Mutating a nanobody against the ribosomal silencing factor RsfS

Target, RsfS from Eubacteriales: MLTDSKKLAMEIAKIIDDKKGQDICVLNIEHISSFADYFIIASGTSTRQVKAIADEIEDKLIEKGIFPDHKEGYDTGTWILLDYLSVVVHVFVEEERHFYNLERVWKDAINENIDKA

Starting nanobody: EVQLVESGGGLVQPGGSLRLSCAASGRISSTYAMGWFRQAPGQEREFVALIIWDGGYTDYSDSAKGRFTISRDNAKNTVYLQMNSLKPEDTGVYFCAALDLRRMLYVYWGQGTQVTVSS

The two are predicted to dock like this:
Amino acid sequence: MLTDSKKLAMEIAKIIDDKKGQDICVLNIEHISSFADYFIIASGTSTRQVKAIADEIEDKLIEKGIFPDHKEGYDTGTWILLDYLSVVVHVFVEEERHFYNLERVWKDAINENIDKA
Amino acid sequence: EVQLVESGGGLVQPGGSLRLSCAASGRISSTYAMGWFRQAPGQEREFVALIIWDGGYTDYSDSAKGRFTISRDNAKNTVYLQMNSLKPEDTGVYFCAALDLRRMLYVYWGQGTQVTVSS
């Protein structure tokens, strides 16, 4: 059984995977926070790929009438945030120091498997 | 904008206790976590504890587990760190920080309060 937020998170993860995103993490944080259900974290090899991944996510979801509440970092492309409220998406070129510190916040998240089909 | 002001630091003997306070001067978003970091001379700033503002989920460093307790008072916009069984290696400047959980970024830092554990 998939909730609406889980269905959205898995769809976004599939889009990232199809665009060759790396180190894709789908983190279920429902038991840790009330502001969102899932975090998706992924990497691209270049700012161009990070932007392309973000573009594809937006393009595919717009076809379904789904728009981000907030988007940041697109101009630089080193770390792009797409905030779909219940699902928060981070795509970056390389890991930053404060990101490694922040994985401690999500250490108890349930890591979802994206390769089922 | 939020300003964070730490207090409660001081000199204490090994085995003693201190309670640190971090007062916030503005609204703390429900999407924030508040945390404590510390820095000893010549060392990098290290994580001590955090609390998610909404819901109260907490996490601690290995060195803090079992000795330190982070808590919050929503009415006072204040985060506390109760430090028990203090050791000389706990000496350092303790900083309060606000973490924007949606952006995964530390957006506000306090000025720090000195904790010295020595006989």

The site on the target combined a strand surface (F39, E72, W79, L81, D83, H90), a helix (L102, R104, V105, W106) and loops including H31 to F35 and K107 to D108. The nanobody met it mainly through CDR2 and CDR3, and is numbered sequentially here, without an antibody scheme. All structures and binding effects below are predictions, not experimental results. Each variant was compared with its parent, the best design up to that point.

The first variant, D to Y at position 59 with M to E at position 104, ranked lower and had no reliable pose. In CDR2, D59 had formed salt bridges with target R104 and K107. In CDR3, M104 had nestled among target F39, I41, W79, H90, F99 and L102. Losing the charge pairing or burying a carboxylate in that greasy pocket could each have been costly.

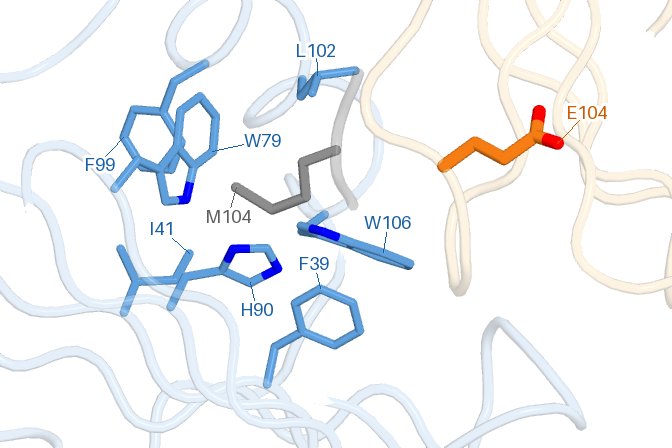
M to E at position 104, laid onto the parent's pose near target F39, W79 and L102, with the old side chain gray, the new one orange and target residues blue. Here and below, any dashes link polar atoms that lie close in one sampled model; the description keeps to bonds found in a majority of the models.

L to M at position 99 with R to Q at position 103, both in CDR3, was predicted to diminish binding. L99 had rested on target L102, and R103 had paired with target E72. Neutral glutamine cannot form that salt bridge, a possible cause, though the model settled on no dependable pose.

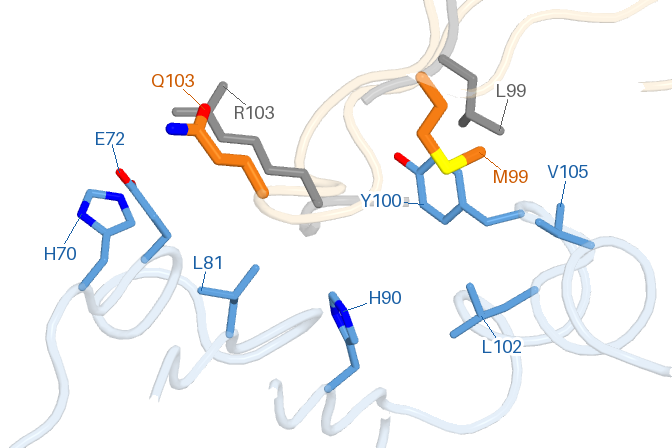
R to Q at position 103 and L to M at position 99, with target E72 and L102.

With Y to H at position 57 and L to K at position 105, predicted affinity rose. H57 in CDR2 preserved the tyrosine's contacts with target I32 and D108, hydrogen bond included. K105 in CDR3 traded contact with target W79 and H98 for a salt bridge to E72, while binder M104 reached target V105 and W106. The added charge pair may have helped. This variant became the parent.

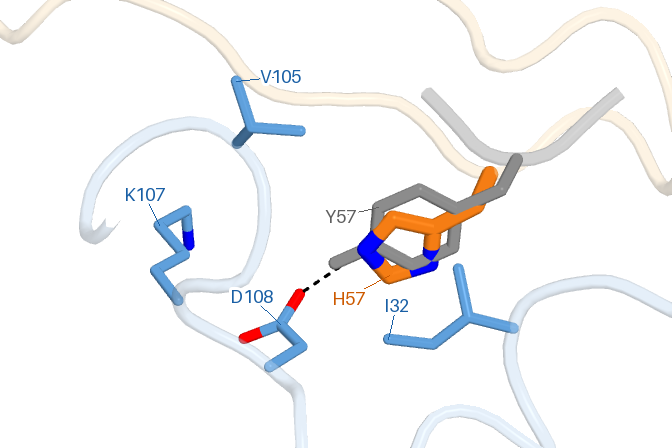
Y to H at position 57, with target I32 and D108.

T to S at position 31 with D to Y at position 54 was predicted to be deleterious. In CDR1, S31 still touched target F35. In CDR2, D54 had hydrogen bonded to target S33 and S34, whereas tyrosine only leaned against them, apparently a poor exchange in this parent.

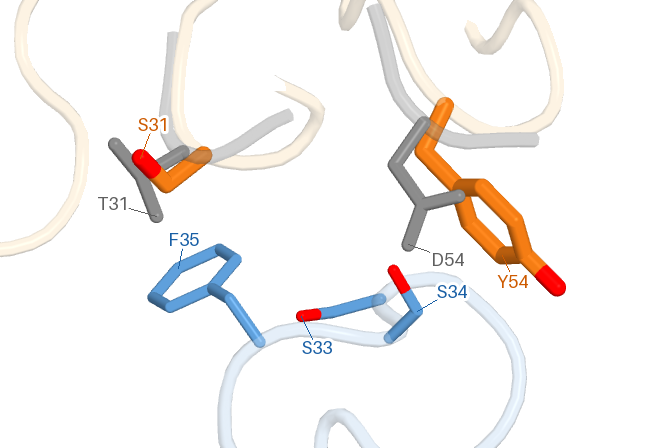
D to Y at position 54 and T to S at position 31, with target S33, S34 and F35.

Combining L to P at position 50 with D to Y at position 54 lowered predicted affinity. Proline, like the CDR2 leucine it replaced, only grazed target V105. Y54 gave up the aspartate's hydrogen bonds and scarcely reached target I32 and S33, probably too little compensation.

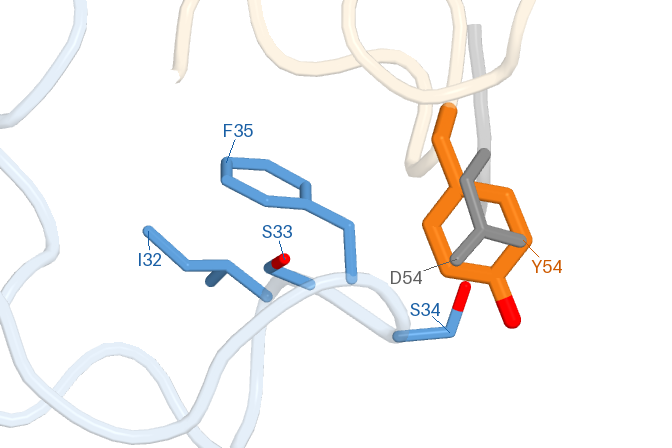
D to Y at position 54, with target I32, S33 and S34.

A variant with D to Y at position 54 and G to R at position 55 ranked lower. Y54 lay along target I32 to S34 without the old hydrogen bonds, and R55 just brushed target H31, where glycine had made no lasting contact. Binder D59 also lost its salt bridge to target K107.

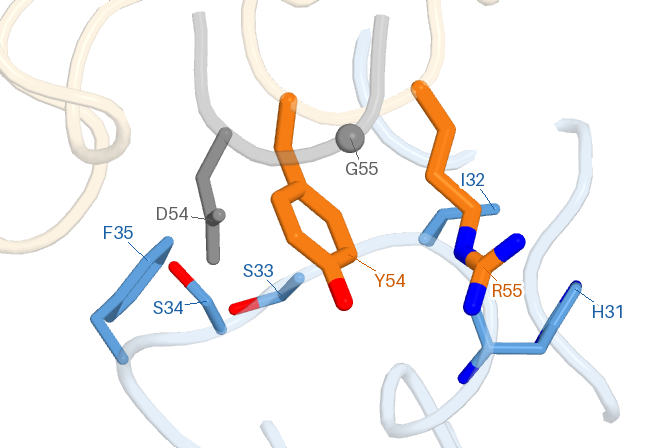
D to Y at position 54 and G to R at position 55, with target H31 to F35.

D to Y at position 59 with L to V at position 101 was predicted to diminish binding. Y59 touched target A109 instead of pairing with R104 and K107. In CDR3, V101 kept target F35 and W106 and added F39. The pose shifted and framework F47 left target R104, suggesting that the aspartate had helped hold the nanobody in place.

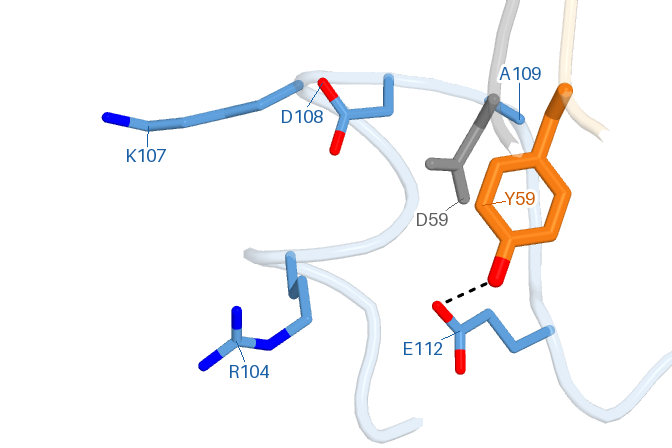
D to Y at position 59, with target R104, K107 and A109.

Predicted affinity fell with R to Y at both positions 102 and 103 in CDR3. R102 had formed a salt bridge with target D83 and hydrogen bonds to the backbone of F35 and L85, and R103 had paired with target E72. The tyrosines hydrogen bonded to the same acids and packed against target L81, but those salt bridges vanished, as did that of binder K105. This acidic patch seemed to prefer positive partners.

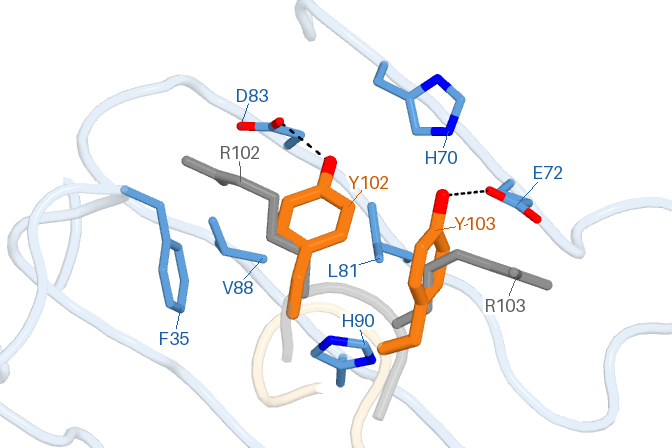
R to Y at positions 102 and 103, with target E72, L81 and D83.

G to R at position 55 with T to S at position 58 was predicted to boost binding greatly. Neither original CDR2 residue had held a steady contact. With D54 still beside it, R55 lay against target H31 and I32 and hydrogen bonded to the backbone of E30 and H31. S58 only skimmed target K107, so the arginine's grip on backbone carbonyls was the likelier contributor. Both mutations were carried forward.

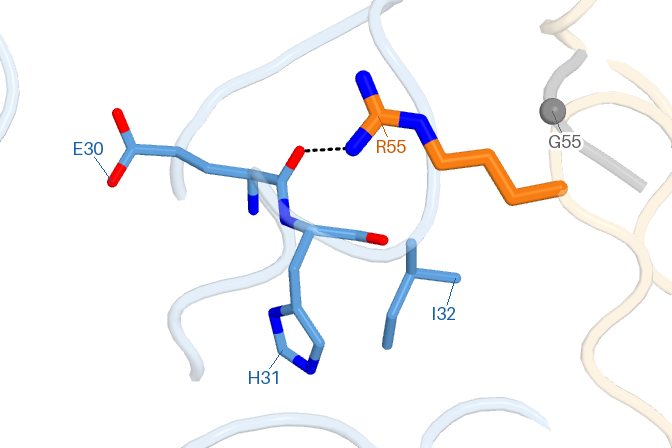
G to R at position 55, with target E30, H31 and I32.

I to E at position 52 with R to L at position 102 ranked far lower. I52 in CDR2 had packed against target I32 and W106, a nonpolar surface ill suited to glutamate, which made only glancing contacts. Binder L102 still touched target F35, but lost the D83 salt bridge and the hydrogen bonds to the F35 and L85 backbone.

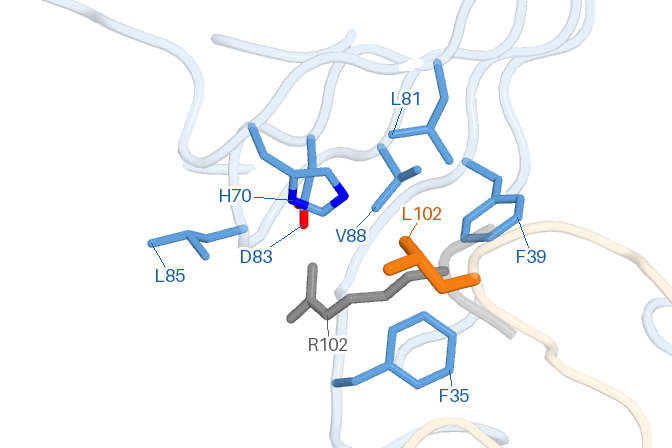
R to L at position 102, with target F35, D83 and L85.

R to Y at position 102 with R to N at position 103 was predicted to be strongly deleterious. Y102 again offered target D83 a hydrogen bond in place of a salt bridge, and the short N103 hardly reached target E72. Removing both positive charges probably explained the drop.

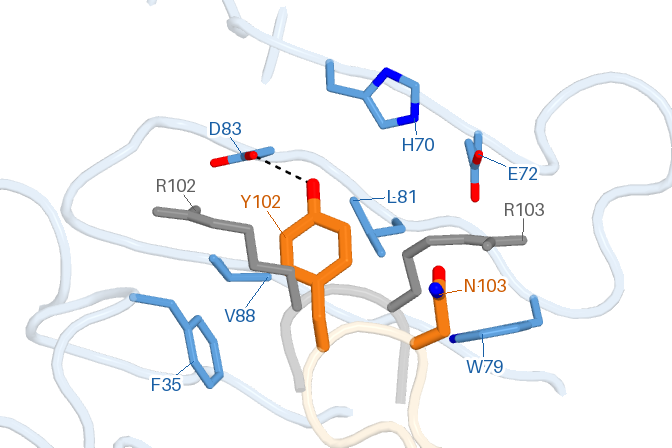
R to Y at position 102 and R to N at position 103, with target E72 and D83.

L to P at position 50 with D to Y at position 54, now on the parent carrying R55 and S58, ranked higher. P50 kept leucine's contacts with target R104 and V105, and Y54 exchanged hydrogen bonds for packing along target I32 to S34. Binder S30 gained a hydrogen bond to target S34, and framework D62 a salt bridge to target R104, although R55 lost some contacts. The same pair had ranked lower earlier, so its value evidently depended on its surroundings. This became the new parent.

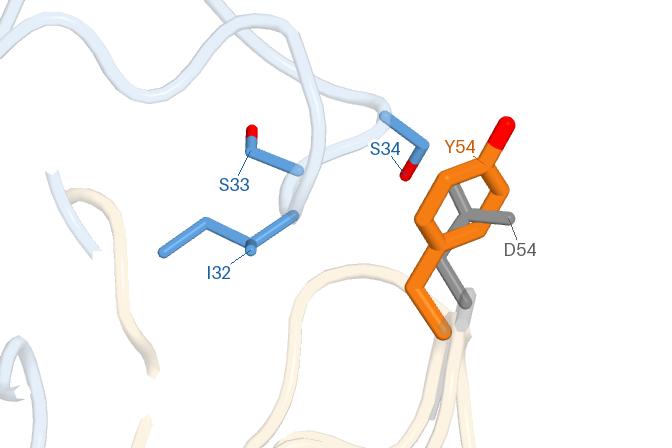
D to Y at position 54, with target I32, S33 and S34.

Predicted affinity fell sharply with D to Q at position 59 and R to T at position 103. No trustworthy pose emerged, plausibly because neutral side chains could replace neither the salt bridge from D59 to target R104 nor that from R103 to target E72.

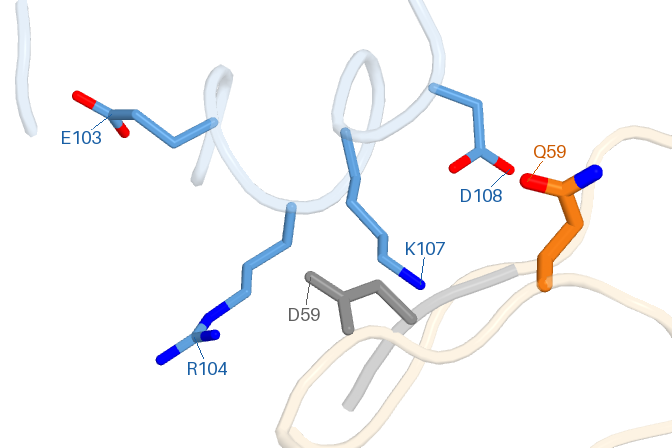
D to Q at position 59, laid onto the parent's pose, with target R104 and K107.

S to R at position 58 with M to Q at position 104 was predicted to diminish binding severely, and left the pose unresolved. S58 had sat at the edge of target K107 and D108, while M104 had packed among target F39, H90, L102 and W106. A polar amide probably suited that pocket poorly, though the bulky arginine may have contributed.

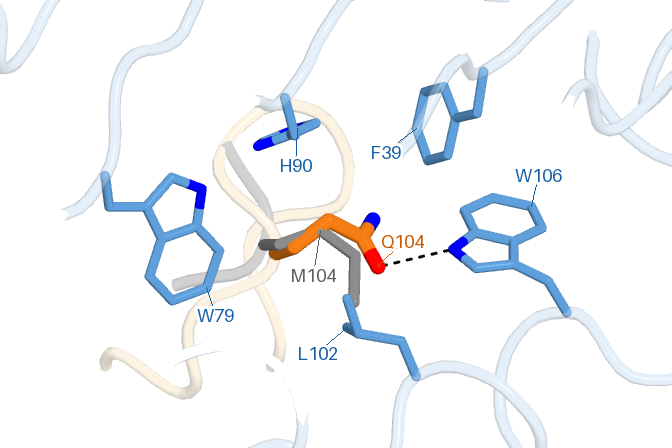
M to Q at position 104, with target F39, H90, L102 and W106.

T to S at position 31 with Y to T at position 54 ranked much lower. S31 retained target F35, but T54 only grazed target S34 where the ring had covered I32 to S34, and binder S30 lost its hydrogen bond. Threonine seemed to supply neither tyrosine's surface nor aspartate's hydrogen bonding.

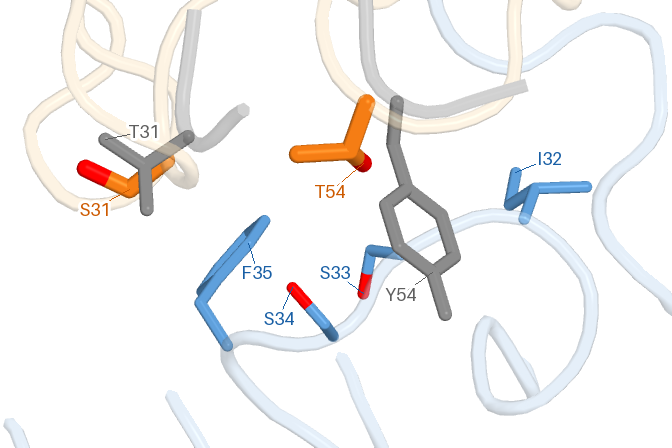
Y to T at position 54 and T to S at position 31, with target I32 to F35.

S to Y at position 30 with P to A at position 50 brought a large fall in predicted affinity. In CDR1, Y30 forfeited the serine's hydrogen bond to target S34, and A50 no longer reached target R104 or V105. Either loss could have mattered.

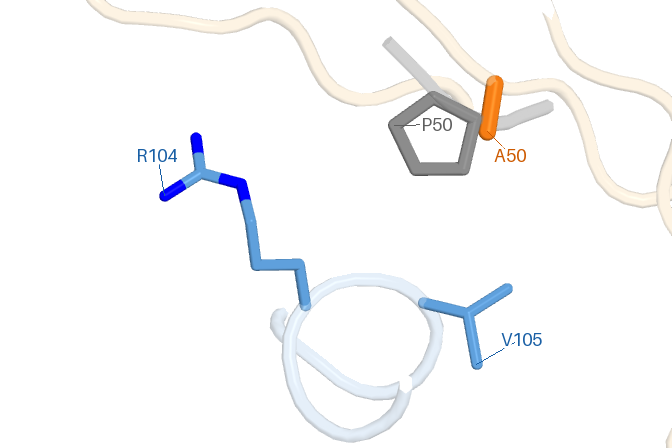
P to A at position 50, with target R104 and V105.

D to L at position 59 with R to L at position 103 was predicted to be highly deleterious, with no credible pose. Leucines could not pair with target R104 and E72 as the charged residues had, echoing the result with polar replacements.

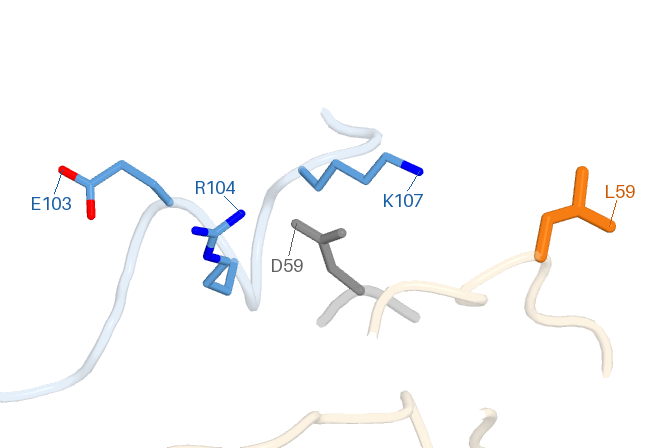
D to L at position 59, laid onto the parent's pose, with target R104 and K107.

S to T at position 58 with Y to I at position 106 ranked lower. T58 gained a backbone hydrogen bond to target K107, and I106 in CDR3 reached target Y100 and L102, where tyrosine had lacked a stable contact. However, binder P50 and D62 both lost target R104, which may have outweighed those gains.

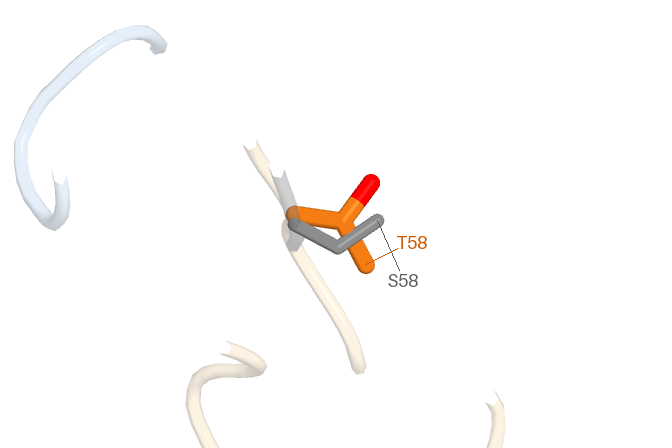
S to T at position 58, with no target residue near enough to be drawn.

The best design carried P50, Y54, R55, H57, S58 and K105, and ranked far higher than the starting nanobody.

Its sequence: EVQLVESGGGLVQPGGSLRLSCAASGRISSTYAMGWFRQAPGQEREFVAPIIWYRGHSDYSDSAKGRFTISRDNAKNTVYLQMNSLKPEDTGVYFCAALDLRRMKYVYWGQGTQVTVSS

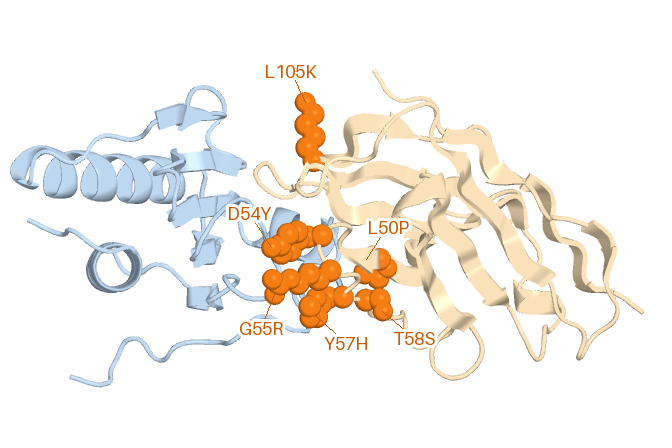
The whole final complex, with the target pale blue, the binder pale orange and side chains that differ from the start as orange spheres.

Because mutations came in pairs, single-position preferences remained inferences. The predictions favored arginines at binder positions 102 and 103, facing target D83 and E72, and aspartate at 59, joined by D62, facing target R104. Between these charged patches they favored nonpolar side chains: M104 in the pocket of target F39, H90, L102 and W106, L101 against target F35, and I52 against target W106. Along the target's H31 to S34 loop, they favored R55 reaching the backbone and a small hydrogen-bonding S30, with Y54 preferred only alongside P50 once R55 and S58 were present. They disfavored neutralizing binder positions 59, 102 or 103, placing polar or acidic groups at 52 or 104, and shrinking P50 or Y54 until they lost touch with the target.